# Side-chain changes in a minibinder against the chaperone IbpA

The target is the molecular chaperone IbpA (HSP20 family) from Candidatus Kryptonia.

Target sequence, possibly one domain of the protein: MLKDKAITKKSFTTYITPPADLYETKDSYMIFLDMPGVSRDDLNVKVVDNRLIVQGKFEITKPKDSEVLFSELEKGEYRREFILSGDIDRNKIEAKLVNGVLTLTLAKREESKEIEIKIN

Starting minibinder sequence: QRLTPEEAVAAALAVVPDDDSPKSRRLRRQVHALGEFLEEGSDADEARRLFFETAPFIFDLDDPDDRAVLDKMDELIREVFGSDAPGFLRQ

Computed backbone of the complex, before any changes:
């Protein structure tokens, strides 16, 4: 009467670390992430505690009227995480996805910006 | 038997790649910032708080050099203050 319990295994999509460039300007930090194949609807950028978490899902569709003979990647998820310092204004983080490149602009808090003092 | 802040900074600098790349220069700046907060803080928790609240830095958790520096810095905070508490940089 008791049958062996069927064990259901799910393979997760491979996480891919997107190439990244990090720059600092006087007023901000800028992060560029190469995420080809990700649409805006599949992009998630969030801050949890002091961590900036970027996730972008993609799925490779085969050409019309074709047969797959070999494929190393059918779908995946880009993922990259950063630790943010307290000098970043978490209310002034901007994200822009254009041509497969995600640009994050992380404004510094006003009290953390360099102030030029004029000498009279 | 405690490690001094100066000894901790020297040990962390040794983990940064020995080159003049923008990444290596950023990591060295971040190590020196930690050194200042090791001197200002009275315990490991205060030093961690000061570092994360005021230091001008971003660490890339998916870059192996950033990870190596972060892990070393957490180890060194424990050695400076004699703390066995789990590090703030690991989950």
């Amino acid at each position: 009467m008791l049958k062996d319990k069927a064990i259901t295994k799910k393979s997760f999509t491979t996480y891919i670390t997107p190439p990244a460039d990090l720059y600092e300007t006087k007023d901000s930090y800028m992060i560029f992430l190469d995420m080809p194949g990700v649409s805006r609807d599949d992009l998630n950028v969030k801050v949890v505690d002091n961590r900036l978490i970027v996730q972008g899902k993609f799925e490779i569709t085969k050409p019309k009227d074709s047969e797959v003979l070999f494929s190393e990647l059918e779908k995946g998820e880009y993922r990259r995480e950063f630790i943010l310092s307290g000098d970043i204004d978490r209310n002034k983080i901007e994200a822009k996805l254009v041509n497969g490149v995600l640009t994050l602009t992380l404004a510094k808090r006003e009290e953390s910006k360099e102030i030029e003092i004029k000498i009279n | 038997q405690r490690l001094t802040p100066e000894e901790a900074v020297a040990a962390a600098l040794a983990v940064v790649p020995d080159d003049d790349s923008p990444k290596s220069r950023r990591l060295r700046r971040q190590v020196h910032a930690l050194g200042e907060f090791l001197e200002e803080g009275s315990d490991a928790d205060e030093a961690r708080r000061l570092f994360f609240e005021t230091a001008p830095f971003i660490f890339d958790l998916d870059d192996p050099d950033d990870r190596a520096v972060l892990d070393k810095m957490d180890e060194l905070i424990r050695e400076v203050f004699g703390s066995d508490a789990p590090g703030f940089l690991r989950q």

All structures and binding effects described here are computed rather than measured, and would need confirming by experiment.

Candidate 1. With D60Q in place, the binder is predicted to bind far more loosely than the starting design. In the binder's strand, D60 forms a salt bridge with target R80 and rests against target F82. Glutamine removes the negative charge, and the variant cannot be placed reliably on the target, suggesting that the charge pair is an important anchor. The starting design remains the current lead.

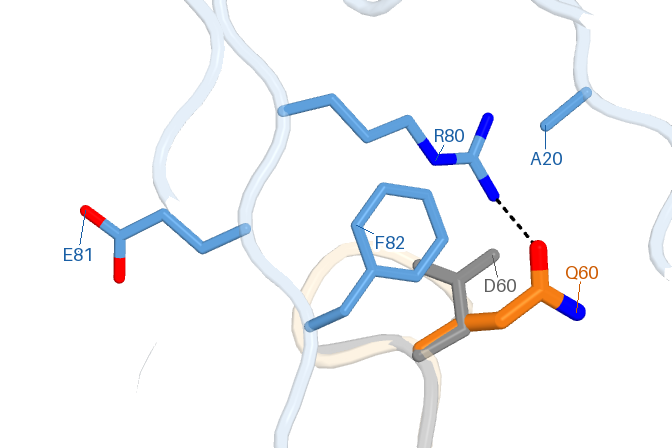
D60Q beside target R80 and F82, with the old side chain gray, the new one orange and target residues blue. These views use one predicted model apiece and draw its polar contacts as dashes; some don't hold up in repeat predictions, and the text doesn't count them.

Candidate 2. The F57G variant is modelled to engage the target more strongly than the current lead. F57, in the loop before the binder's strand, lies against target S85 and hydrogen-bonds to it through the backbone. Glycine keeps those bonds and adds a backbone hydrogen bond to target Y29, perhaps because its flexibility lets the loop settle closer. F57G is carried forward.

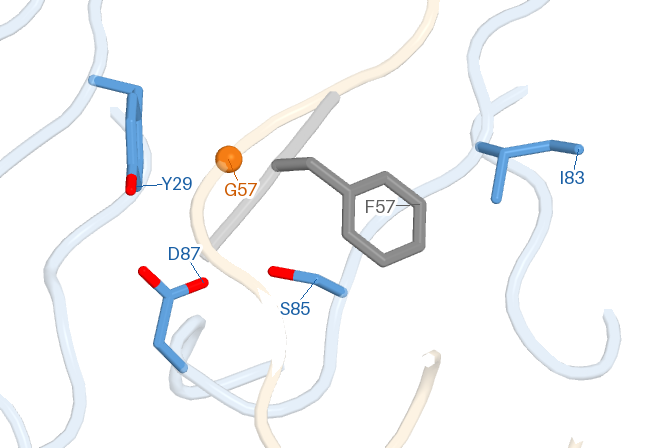
F57G with target Y29, I83, S85 and D87.

Candidate 3. F52L in the binder's third helix is expected to leave affinity about the same. Leucine retains the backbone hydrogen bond with target G86 but gives up the ring's contact with target I83, which appears dispensable in this setting. The current lead keeps F52.

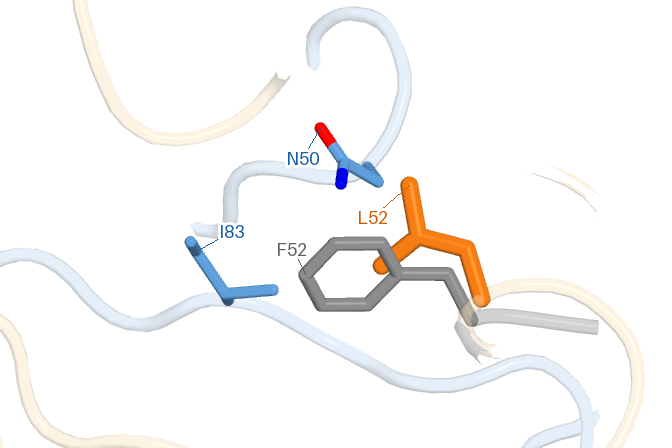
F52L near target N50 and I83.

Candidate 4. For A55W with I58A, predicted affinity is far lower than that of the current lead. Binder I58 reaches from the strand into a hydrophobic patch of target L22, Y29, F82, L84 and I88, while the backbone of loop residue A55 bonds to target S85. No dependable binding arrangement emerges for the variant. Alanine probably leaves the patch unfilled, although the bulky tryptophan could also interfere. Neither change is kept.

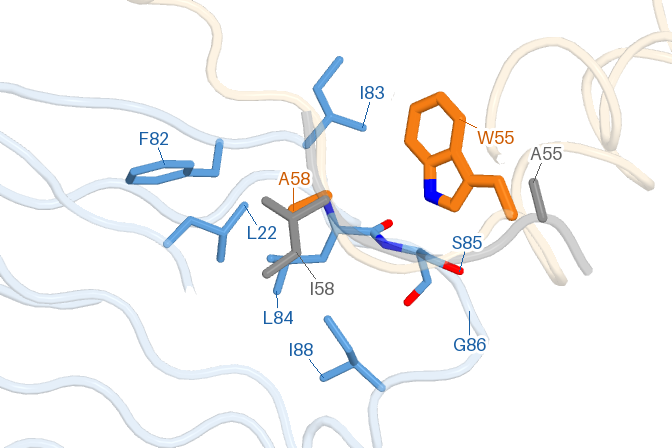
A55W and I58A with target L22, F82, L84, S85 and I88.

Candidate 5. Once P56A and I58N are introduced, the binder is predicted to hold the target much more loosely. Binder loop residue P56 only grazes target Y29, S85 and D87, whereas I58 fills the hydrophobic patch, and the variant's position on the target is uncertain. Polar asparagine plausibly suits that patch poorly, but losing proline's rigidity may contribute. Both changes are dropped.

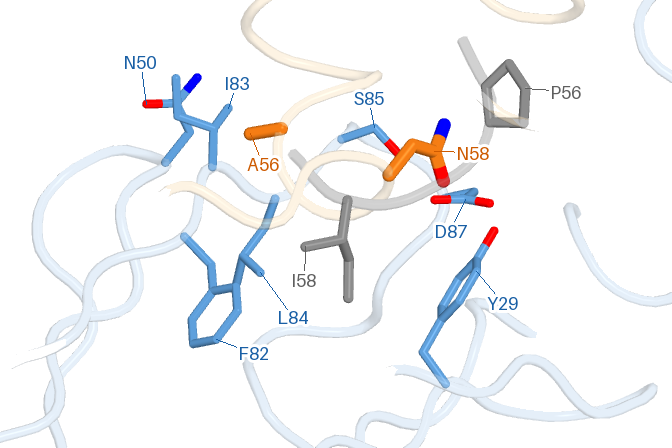
P56A and I58N laid onto the earlier design's pose, near target Y29, F82, L84 and S85.

Candidate 6. The variant carrying D60F and L61E is computed to engage the target less strongly than the current lead. Binder F60 trades the salt bridge for packing against target A20, L22, R80 and F82, and binder D62 now pairs with R80. Just past the strand, binder E61 keeps leucine's contacts with target E81 and I83 and gains a salt bridge to target R51, but sits near the like charge of E81. Binder R26, F52 and D62 lose their packing against target L22, I83 and T17, respectively. These costs seem to outweigh the gains, and the pair is discarded.

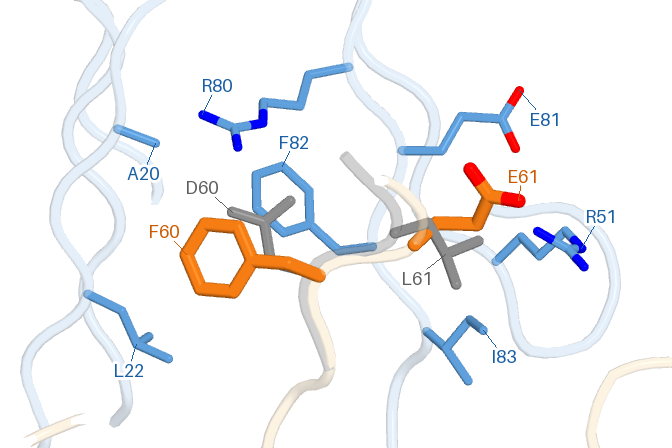
D60F and L61E with target L22, R51, R80, E81 and F82.

Candidate 7. L61F in the binder is expected to lower affinity. Like leucine, phenylalanine forms a backbone hydrogen bond with target E81 and lies against target E81 and I83, and binder I58 now also reaches target L106. The contacts do not explain the decline, though the ring may be too large for this site. L61 stays.

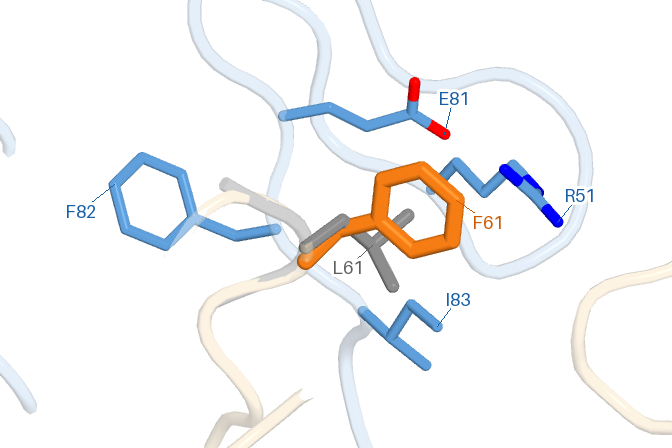
L61F beside target R51, E81, F82 and I83.

Candidate 8. For R29W, modelled affinity falls below that of the current lead. R29, in the binder's second helix, forms a salt bridge with target E24. Tryptophan makes no lasting contact, and nearby binder R26 loses its hold on target L22. A positive side chain apparently suits this acidic spot better, and R29 is retained.

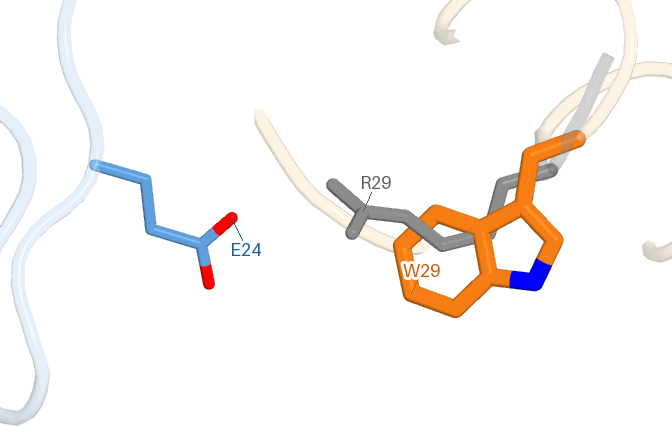
R29W opposite target E24.

Candidate 9. With E53H and L61Y together, the binder is predicted to bind far more loosely. Position 53, in the binder's third helix, only brushes target G86 with either residue. Binder Y61 keeps the backbone bond to target E81 but no longer packs against E81 or I83. New contacts from binder F59 and L89 to target I83, and from binder I58 to target L106, do not compensate. An ill-fitting tyrosine would agree with candidate 7, but its effect is not isolated. Neither change is adopted.

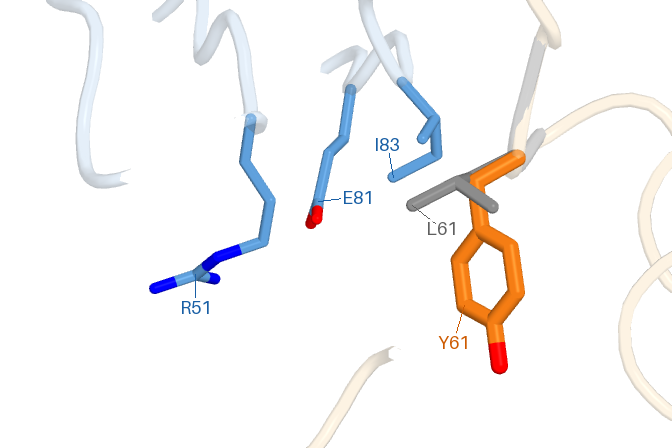
L61Y with target R51, E81 and I83.

Candidate 10. The variant with E53A and F59Y is modelled to engage the target about as strongly as the current lead. Binder A53 stays peripheral, skimming target G86 and now R109. In the strand, Y59 preserves the backbone hydrogen bond with target I83 and adds packing against it. That backbone pairing may be the position's main job, which either aromatic residue can do. The current lead is unchanged.

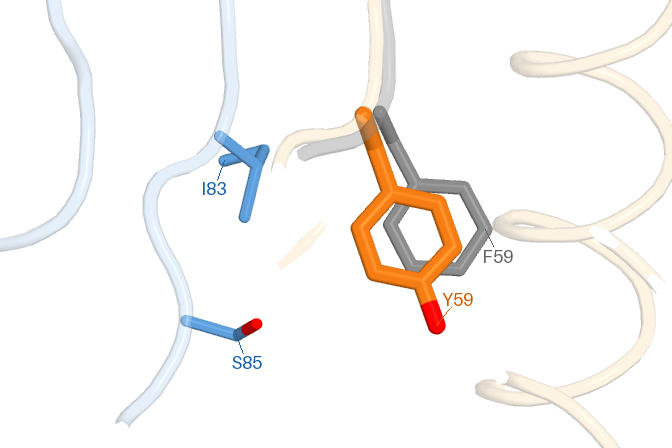
F59Y alongside target I83 and S85.

Candidate 11. E36R in the binder's second helix is expected to leave affinity essentially intact. Neither glutamate nor arginine contacts the target persistently, which probably explains why reversing the charge is tolerated. Binder F59 gains packing against target I83 without evident benefit, and the change is not kept.

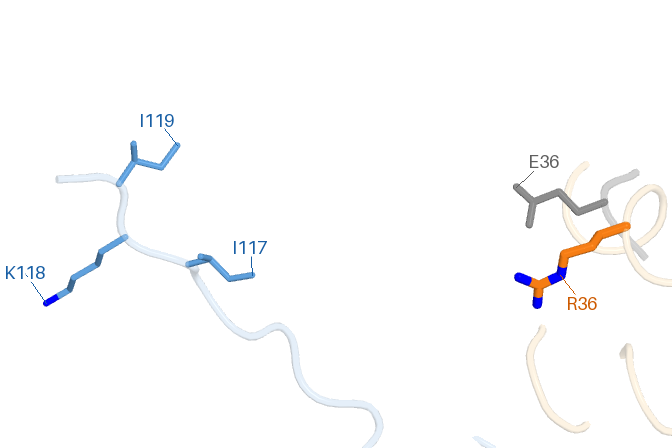
E36R with target I117, K118 and I119.

Candidate 12. For F52L with L61V, predicted affinity is higher than that of the current lead. Both positions keep their backbone bonds and existing packing, while binder L52 adds contact with target N50 and binder V61 with target F82. Binder I58 also reaches target L106, and L70 in the binder's fourth helix meets target I83. F52L alone is neutral in candidate 3, so the gain probably comes from the compact, β-branched valine fitting the target strand, either by itself or together with L52. Both changes are carried forward.

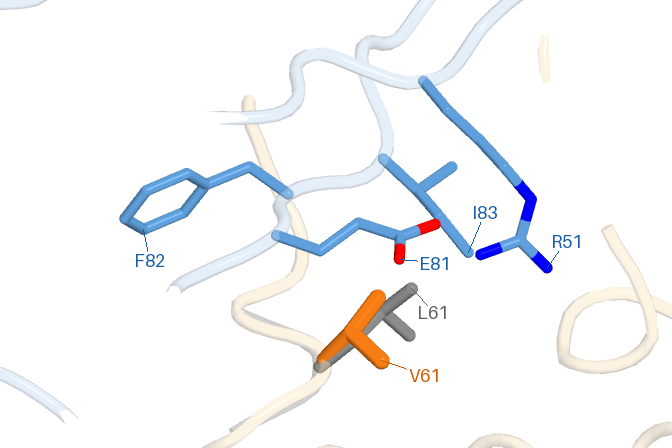
L61V beside target R51, E81, F82 and I83.

Candidate 13. Once T54E is made, the binder is predicted to bind more loosely than the current lead. Neither residue at this third-helix position holds a target contact, but binder L52 loses its packing against target I83. The effect may be indirect, through a shift of the helix end. T54 stays.

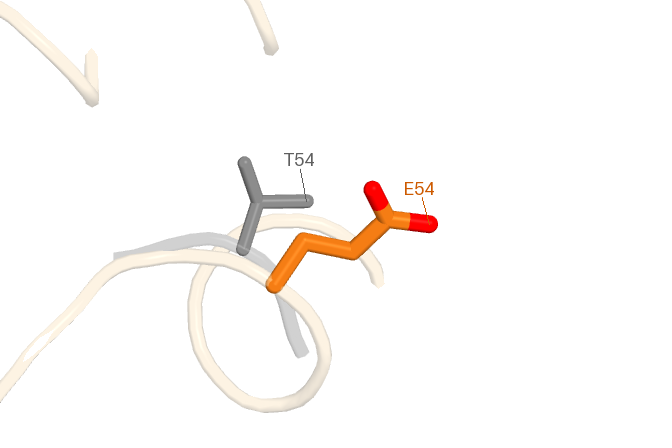
T54E, with no target residue close enough to be drawn.

Candidate 14. The variant combining A55I and L70M is computed to engage the target less strongly than the current lead. Binder I55 keeps the backbone bond to target S85 and adds packing there, and binder M70 touches target I83 as leucine does. However, binder L52 loses target N50 and I83, and binder I58 loses target L106. Either new side chain could be unsettling its neighbours, and both are dropped.

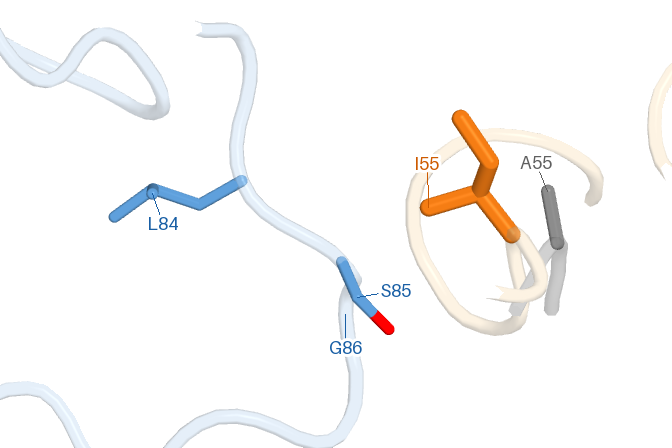
A55I near target L84, S85 and G86.

Candidate 15. D62K, in the loop after the binder's strand, is expected to lower affinity sharply. Aspartate lies against target T17 and R80 and hydrogen-bonds to the backbone of target E81. Lysine keeps only the T17 contact, and binder L70 parts from target I83. Lysine's side chain cannot accept that hydrogen bond and is probably repelled by R80. D62 is retained.

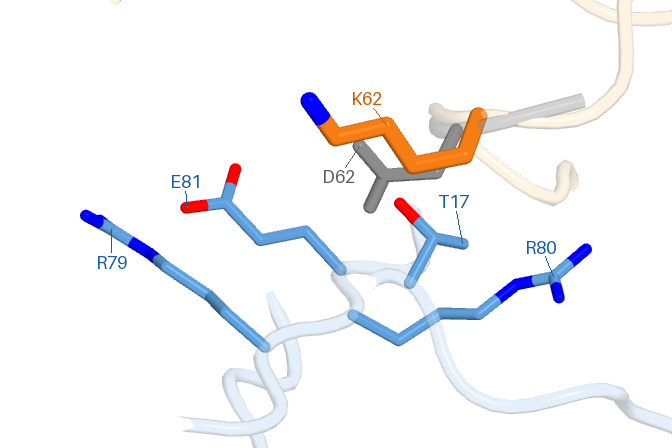
D62K with target T17, R79, R80 and E81.

Candidate 16. For binder R29Y, computed affinity is lower than that of the current lead. Arginine now only skims target E24, while tyrosine finds no stable partner, and binder L52 loses contact with target I83. Taken with candidate 8, this suggests that the positive charge helps even without a close salt bridge. R29 stays.

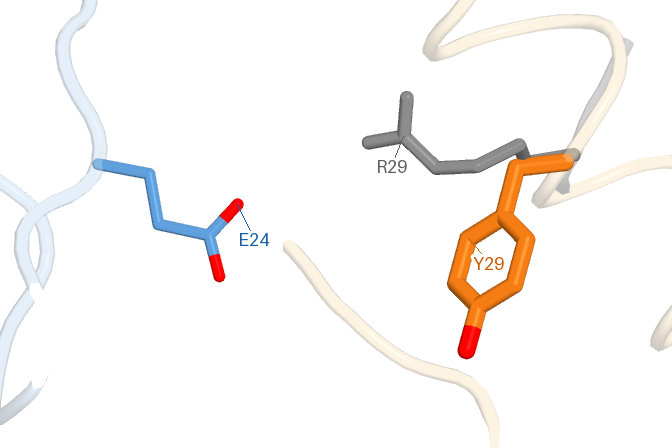
Binder R29Y opposite target E24.

Candidate 17. With G57M, the binder is predicted to hold the target far more loosely. Glycine's backbone hydrogen bonds to target Y29 and S85 give way to glancing contacts with target Y29, I83, L84 and S85. Binder P56 picks up a backbone bond to target Y29, but binder L52 and I58 lose target I83 and L106, respectively. As with phenylalanine, a large side chain seems to hinder the loop shape that glycine allows. G57 is kept.

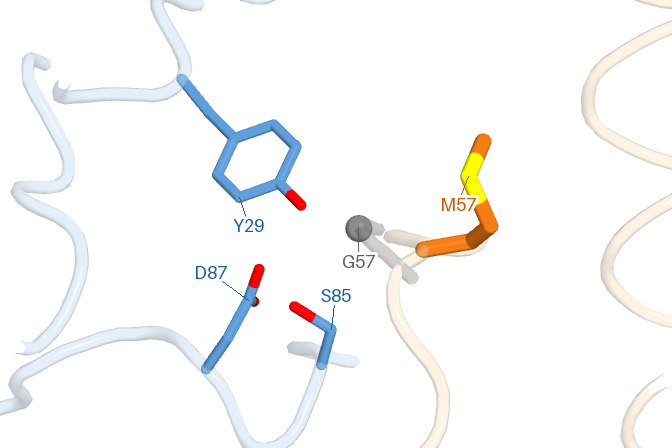
G57M with target Y29, S85 and D87.

Candidate 18. The variant with D45E and A55G is modelled to engage the target less strongly than the current lead. Position 45, in the binder's third helix, has no sustained target contact before or after. Binder G55 keeps the backbone bond to target S85, yet binder L52 slips off target I83. A looser loop is a possible cause, although the two changes cannot be separated. Neither is adopted.

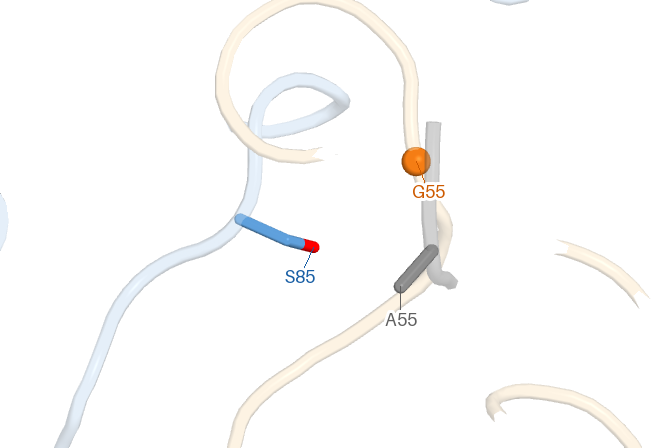
A55G beside target S85.

The best design overall is candidate 12, which carries F52L, F57G and L61V. It is predicted to bind far better than the starting design, and its interface is modelled with confidence.

Final sequence: QRLTPEEAVAAALAVVPDDDSPKSRRLRRQVHALGEFLEEGSDADEARRLFLETAPGIFDVDDPDDRAVLDKMDELIREVFGSDAPGFLRQ

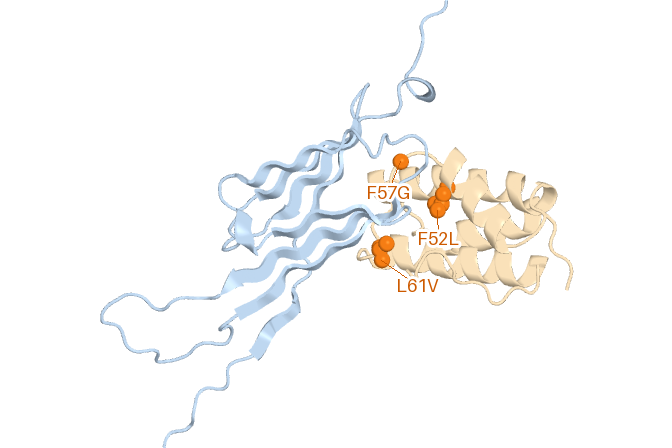
The final complex, with the target pale blue, the binder pale orange and the changes F52L, F57G and L61V as orange spheres.

The predictions favor a binder whose short strand and flanking residues make backbone hydrogen bonds to target E81, I83, S85 and G86. Within that segment, they favor a sizeable hydrophobic residue such as isoleucine at binder position 58, facing the patch around target L22, F82 and L84. They also favor glycine at 57 beside target Y29 and S85, and aspartates at 60 and 62 beside target R80. Compact valine at binder position 61, accompanied by leucines at 52 and 70, covers target I83, while arginine at 29 faces target E24.

On the binder, the predictions argue against large side chains at 57, aromatic ones at 29 or 61, glutamate at 54, and neutralizing 60 or reversing the charge at 62. Small or polar residues at 58 and replacements for A55 also look unfavorable, though that evidence comes only from paired changes.